The target is a glutaredoxin family protein from Nitrospirota.

Target sequence: MVLRRKRVVRVTFYLKEGCWICDATQEMINGLMVKYDLKVTKVHIDSSDELYEMYRFDIPVLEFRDGSTLHGHIRKKDLLKKFEENKE

Starting minibinder sequence: SNAATMARYRKQRKIMKKLLKMMKANPRFPQKLKDFARQLIRMLKKALKAGKPSKRERDELEMQFKQLTVMIKDAKEKIAAAEAAEAQ

Predicted starting complex, target first:
């Protein structure tokens, strides 16, 4: 009966208030929680000057456990590929 | 330089007004995208009126332009695909 448990995917999501593409990415992630046990850590880049300088032109940025990232206009198929590659 | 930045903002504002007019003429463009473009035009007007935007304000404008460019490209692709499907 363990075959129904979803595998865990850990994602760090760098975002900012007022970022429309970040909001769209959040909505896409929310829709995928029915398929994956997503553990999403949100990092708001306005919280420090260093984070802002590092990510301001790349947000949204999704960072996976393997150290790889997706950024900007993230397509659902690329997101699903990352989820499959990073299932625990 | 600030003079180069102000010249760029004036040019961008003219381009954005033409773009918004094009989008308003086509009901297939989402209203939220038209609203986003309108807000960006207002931000450009404000920066031009102020005359010396901060580095943070310039970076915010650049970030918003990058997002708008992606959103418009995505909308155009979806519209073209929908029109092609309807023609069959």
């Amino acid at each position: 009966m363990v075959l129904r448990r979803k595998r865990v995917v850990r994602v760090t999501f760098y975002l900012k208030e007022g970022c429309w593409i970040c909001d769209a990415t959040q909505e896409m992630i929310n829709g995928l929680m029915v398929k994956y046990d997503l553990k999403v850590t949100k990092v708001h880049i306005d919280s420090s000057d260093e984070l802002y300088e590092m990510y301001r032109f790349d947000i949204p940025v999704l960072e996976f456990r393997d150290g790889s990232t997706l950024h900007g206009h993230i397509r659902k198929k690329d997101l699903l590929k990352k989820f499959e590659e990073n299932k625990e | 330089s600030n003079a180069a930045t102000m010249a760029r903002y004036r040019k961008q504002r003219k381009i954005m007004k033409k773009l918004l007019k094009m989008m308003k003429a086509n009901p297939r463009f989402p209203q939220k995208l038209k609203d986003f473009a309108r807000q960006l035009i207002r931000m450009l007007k404000k920066a031009l009126k102020a005359g010396k935007p901060s580095k943070r304000e310039r970076d915010e404008l650049e970030m918003q332009f990058k997002q708008l460019t992606v959103m418009i490209k995505d909308a155009k692709e979806k519209i073209a695909a929908a029109e092609a499907a309807e023609a069959q």

All structures and binding outcomes here are computational predictions, and none has been measured.

## Trial 1: R56T and E77I

The binder mutations R56T and E77I, both in helix 3, are together computed to be strongly unfavorable. Binder R56 forms a salt bridge with target D46 and rests against target Y52, whereas binder E77 has no consistent partner. The variant cannot be placed reliably on the target. Losing the long, charged arginine is the likelier cause, although the pair does not separate the two effects.

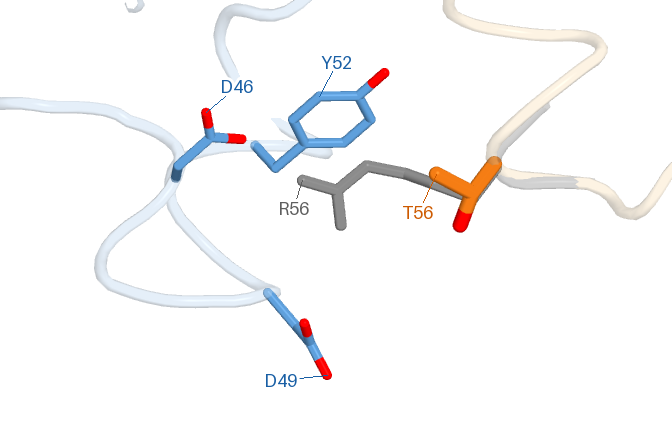
R56T overlaid on the parent pose near target D46, D49 and Y52, with the old side chain gray, the new one orange and target residues blue. The close-ups each come from a single predicted structure, whose polar contacts are dashed; only those that persist from model to model count as bonds in the text.

## Trial 2: R56Q and E60R

Combining R56Q with E60R is computed to be highly unfavorable. Binder E60 pairs with target K16 and hydrogen-bonds to target Y52, though it also lies near the acidic target D46. The variant's binding mode is uncertain, but arginine could repel K16, and neutral glutamine cannot keep the salt bridge from binder position 56.

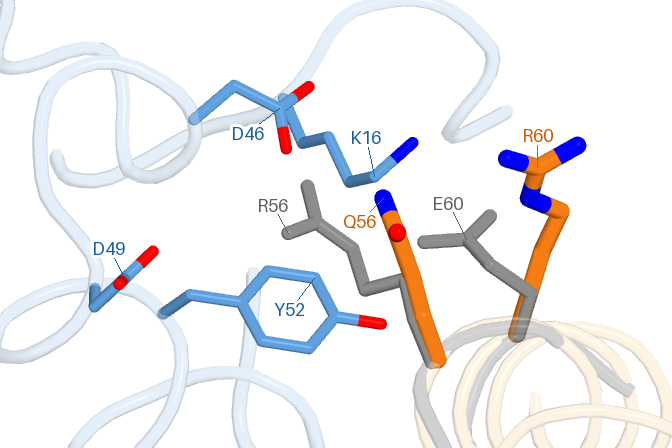
E60R and R56Q overlaid on the parent pose, with target K16, D46, D49 and Y52.

## Trial 3: E77Y

E77Y is computed to be neutral and is not kept. Neither glutamate nor tyrosine touches the target consistently from this part of helix 3, so the aromatic ring appears to add nothing.

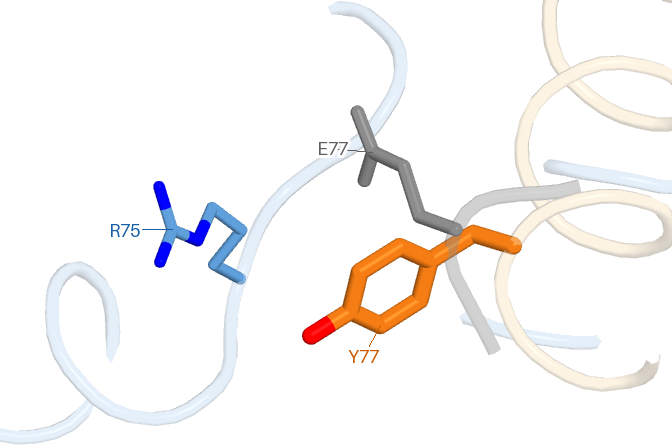
E77Y beside target R75.

## Trial 4: E62L and Q67R

The pair E62L and Q67R is computed to be very unfavorable. In the parent sequence, binder E62 lies against target F57, while binder Q67 fits against target C19 and I21 and hydrogen-bonds to the backbone of target W20. No dependable arrangement emerges for the variant. A longer, charged arginine may fit the glutamine's site poorly, but either mutation could contribute.

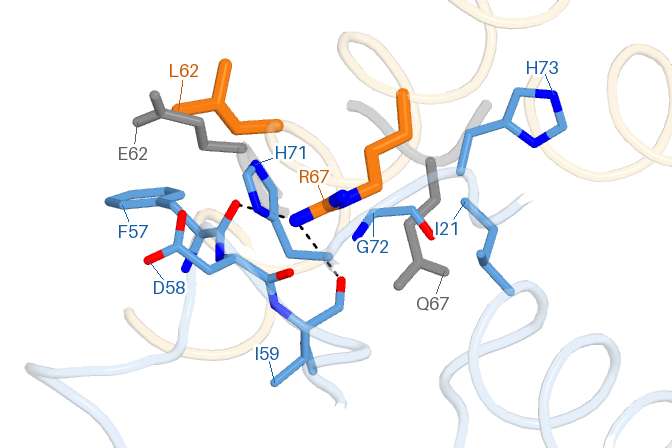
Q67R and E62L among target residues including I21, F57, I59 and H73.

## Trial 5: R56Q and Q67V

A large unfavorable change is computed for R56Q with Q67V. Glutamine lacks the charge that pairs with target D46, and valine's side chain cannot hydrogen-bond to the target backbone. Both losses are plausible causes, although the variant's position is too uncertain to assign new contacts.

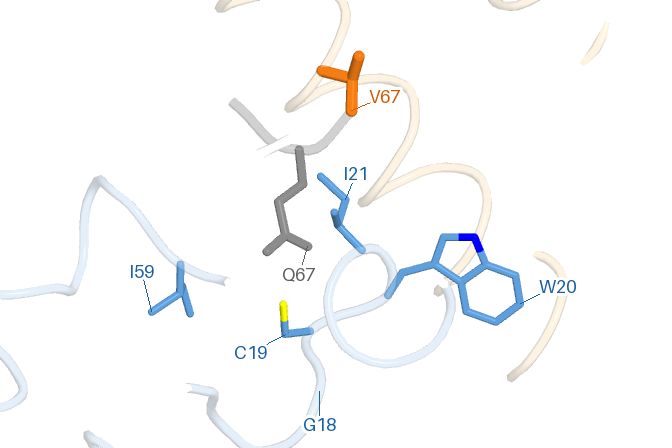
Q67V with target G18, C19, W20, I21 and I59.

## Trial 6: E60M

E60M is computed to be favorable and enters the parent sequence. Glutamate's links to target K16 and Y52 give way to methionine packing against target K16, G18 and C19. A flexible, uncharged side chain may suit this loop while relieving repulsion from target D46.

The binder also shifts. In helix 2, its K32 leaves target W20 for a salt bridge with target E27, its F36 reaches target A24, and its Q39 meets W20. Binder D59 moves away from the like charge of target E53, and binder M63 loses touch with K16. The benefit may therefore be spread across the interface.

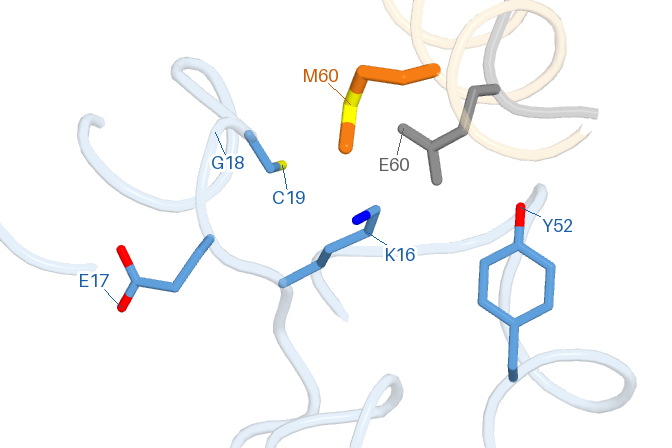
E60M with target K16, E17, G18, C19 and Y52.

## Trial 7: A50K

Essentially no change is computed for A50K, so the parent sequence stands. This helix 2 position has no persistent target contact as either alanine or lysine.

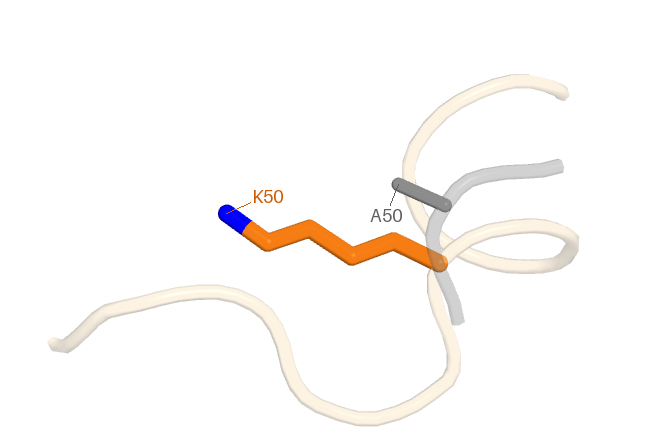
A50K, with no target residue near enough to show.

## Trial 8: F36N and Q64N

Together, F36N and Q64N are computed to be unfavorable. Binder position 36, in helix 2, keeps its contact with target W20 but loses target A24. In helix 3, binder Q64 touches target W20 and I21 and hydrogen-bonds to the W20 backbone; the shorter asparagine retains only the W20 packing. Binder M60 also loses target K16 and C19, and binder D59 loses target F57. Reduced reach at position 64 is a possible explanation.

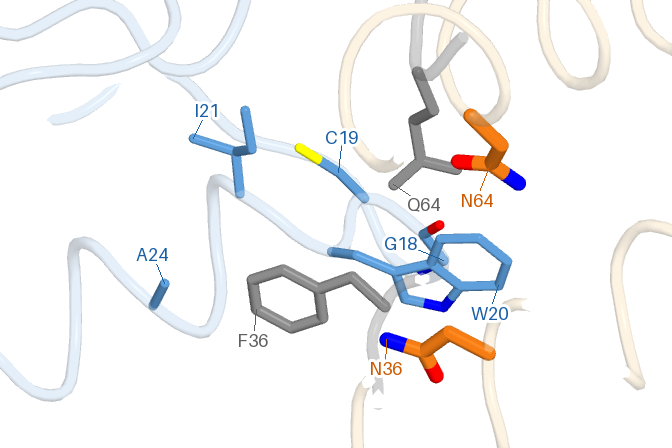
Q64N and F36N with target G18, C19, W20, I21 and A24.

## Trial 9: F36N and K55R

Together, F36N and K55R are computed to be strongly favorable, and both are carried forward. Binder N36 still touches target W20. Binder R55, like the lysine before it, pairs with target E53 while lying near the positive target R56.

The gains appear elsewhere in helix 3: binder Q67 forms hydrogen bonds to the backbone of target W20 and I21, and binder M63 meets target C19, although binder D59 and M60 lose some packing. Arginine's broader charged group may seat the helix better. Neither mutation is tested alone, but the result suggests that F36N is tolerable and that Q64N may be the liability in trial 8.

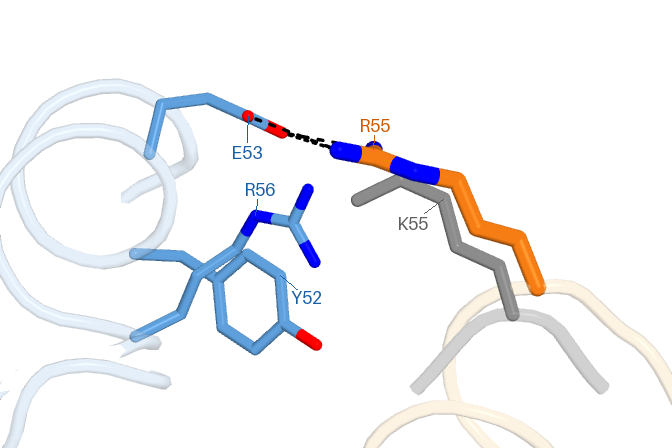
K55R with target Y52, E53 and R56.

## Trial 10: M71N

M71N is computed to be sharply unfavorable. Methionine at this helix 3 position lies against target W20 and I21, which asparagine only grazes, and binder Q39 loses W20 as well. A short, polar side chain seems unable to cover this hydrophobic patch.

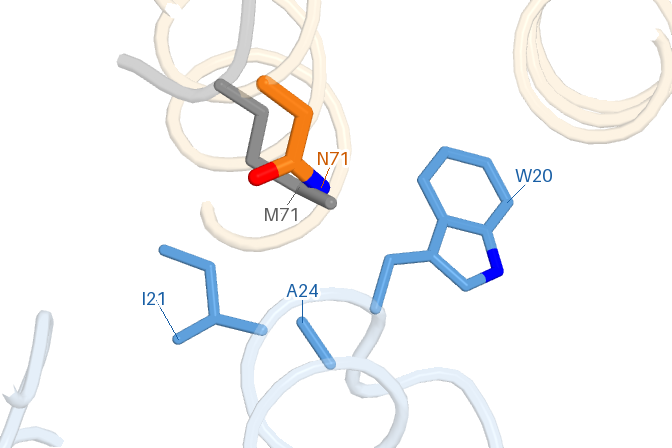
M71N with target W20, I21 and A24.

## Trial 11: M71Y

For M71Y, the computed effect is strongly unfavorable. Tyrosine keeps target I21 and reaches target H73 but gives up target W20, as does binder L40. Both a smaller and a larger replacement thus lose W20 packing, suggesting that methionine's flexible, nonpolar shape matters more than bulk.

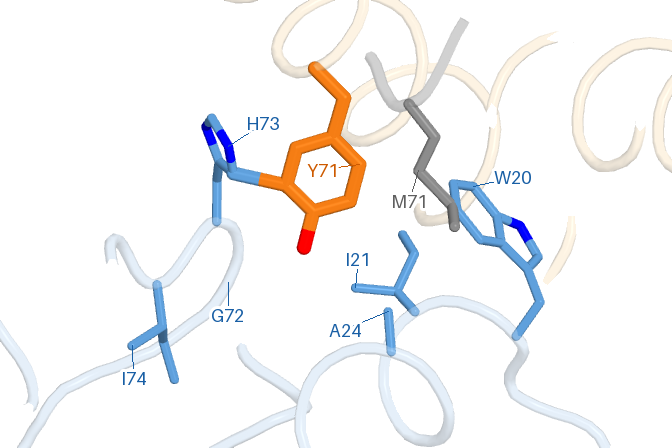
M71Y among target residues including W20, I21 and H73.

## Trial 12: R55M and M63A

R55M paired with M63A is computed to be highly unfavorable. The first mutation removes the charge that meets target E53, and the second trims away a side chain lying against target K16, C19 and I59. The variant finds no well-defined placement, and the electrostatic and packing losses cannot be told apart.

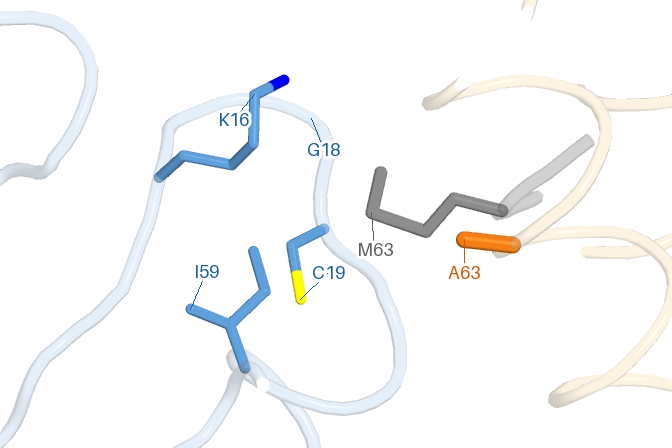
M63A with target K16, G18, C19 and I59.

## Trial 13: R56W and Q67M

Introducing R56W and Q67M is computed to be very unfavorable. In the parent sequence, binder R56 bridges to target D46 and D49, and binder Q67 bonds to the backbone of target W20 and I21. The variant's geometry is unresolved, but hydrophobic side chains are unlikely to replace these polar interactions.

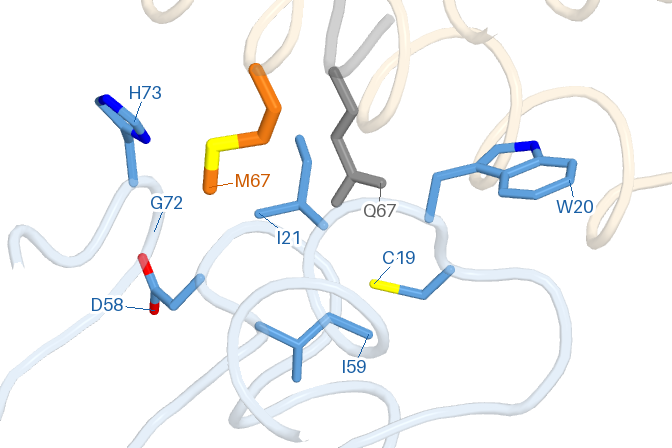
Q67M among target residues including C19, W20, I21 and I59.

## Trial 14: K32Y

K32Y is computed to be unfavorable. Lysine in helix 2 forms a salt bridge with target E27, whereas tyrosine makes no lasting contact. As the only mutation here, it gives fairly direct support for the value of that charge pair.

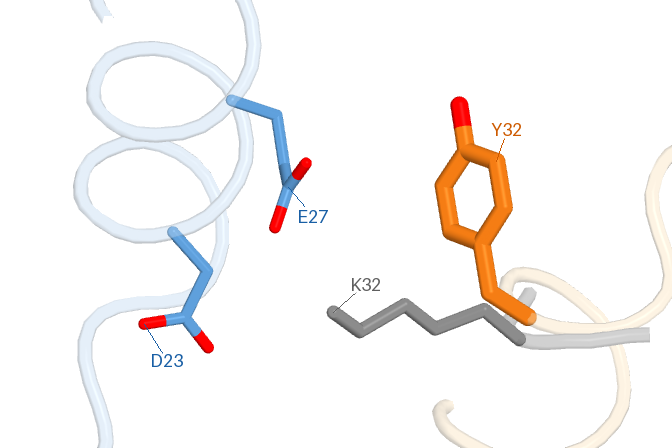
K32Y with target D23 and E27.

## Trial 15: N36Y and R56V

The computed outcome of N36Y with R56V is strongly unfavorable. Tyrosine preserves the contact with target W20, but valine loses the salt bridges to target D46 and D49 and only brushes target K16 and Y52. Binder D59 and M60 gain packing, while binder Q39, L40 and M63 lose some. Every replacement of binder R56 fares poorly, which points to a need for its charge and reach, though each comes with a second mutation.

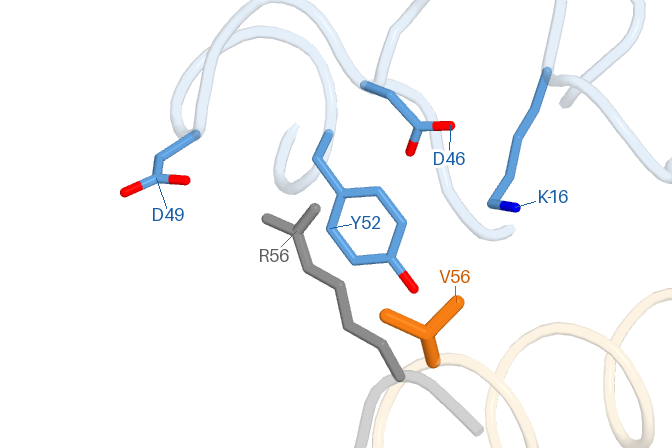
R56V with target K16, D46, D49 and Y52.

## Trial 16: M16V

M16V is computed to be favorable and joins the parent sequence. Neither side chain at this position in binder helix 1 engages the target consistently, so the contacts do not explain the gain.

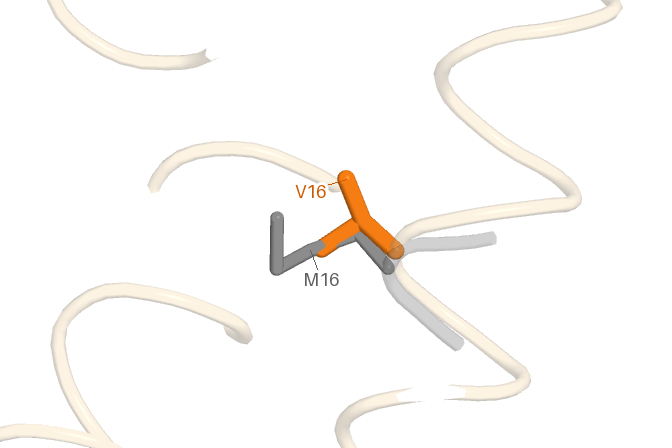
M16V, with no target residue close enough to draw.

## Trial 17: S54K

S54K is computed to make little difference and is not retained. This binder loop position sits just before R55 and R56, yet neither serine nor lysine finds a regular target partner. Positive charge seems to need precise placement to help.

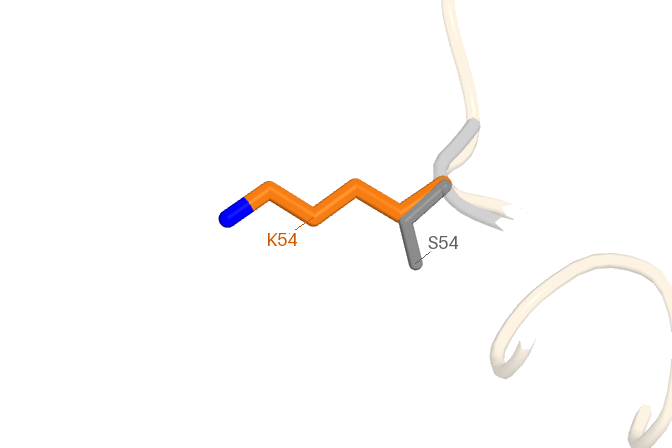
S54K, with no target residue in range.

## Trial 18: A50K

In the current parent sequence, A50K is again computed to be neutral, and alanine stays. As before, neither residue holds a contact with the target.

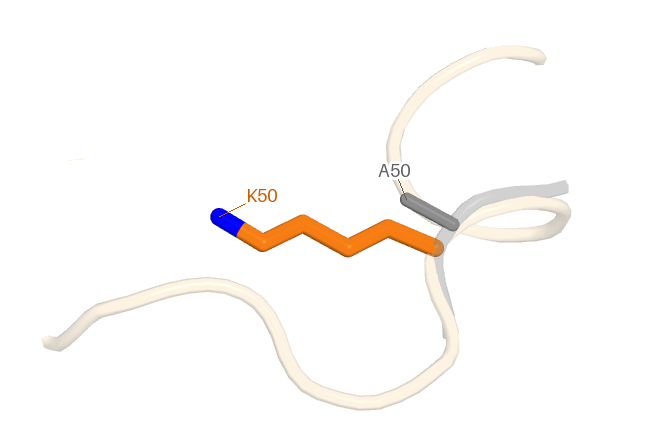
A50K, with no target residue nearby.

## Trial 19: A84E

The computed effect of A84E is neutral, leaving the parent sequence unchanged. Near the end of helix 3, neither alanine nor glutamate has a stable target contact.

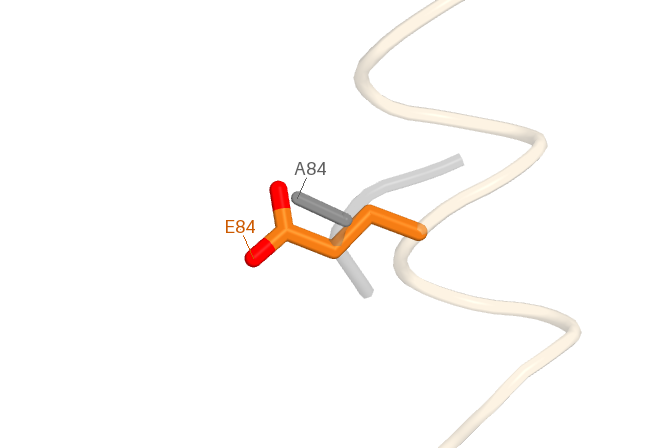
A84E, with no target residue within drawing distance.

## What the predictions favor

The best design carries M16V, F36N, K55R and E60M. Its binding is computed to be far more favorable than that of the starting design, and its interface is predicted with confidence.

Final sequence: SNAATMARYRKQRKIVKKLLKMMKANPRFPQKLKDNARQLIRMLKKALKAGKPSRRERDMLEMQFKQLTVMIKDAKEKIAAAEAAEAQ

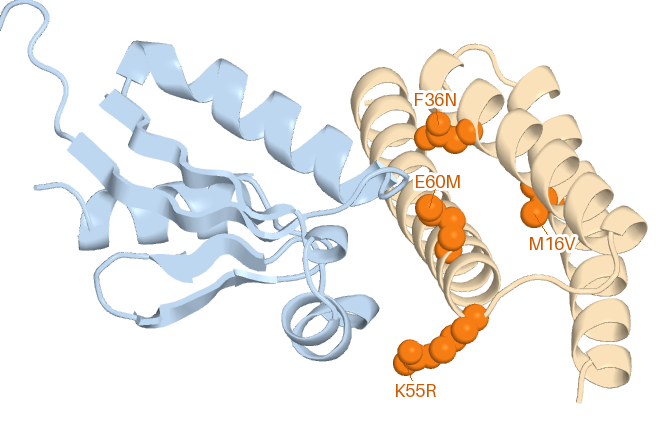
The final complex, with the target pale blue, the binder pale orange and side chains that differ from the start as orange spheres.

The predictions favor a binder whose helix 3 combines flexible nonpolar side chains with backbone hydrogen bonding. Binder M60 covers target G18, M63 meets target C19 and I59, and M71 lies against target W20 and I21. Among them, binder Q64 bonds to the backbone of target G18, and Q67 to that of target W20 and I21. Binder N36, Q39 and L68 further surround W20, while binder V70 and D74 touch target H73.

Complementary charges flank this center. Positive binder residues meet target acids: K32 with E27, R55 with E53, and R56 with D46 and D49. The acidic binder D59 and D74 pair with target R56 and R75, respectively. Away from the interface, valine is preferred to methionine at binder position 16.

Single mutations argue against glutamate at binder position 60, tyrosine at 32, and asparagine or tyrosine at 71. Paired mutations suggest, less directly, avoiding the loss of positive charge at 55 or 56, shorter side chains at 63 or 64, and replacement of glutamine at 67. Adding charge or an aromatic ring at the noncontacting positions 50, 54, 77 and 84 brings no predicted benefit in the forms tried.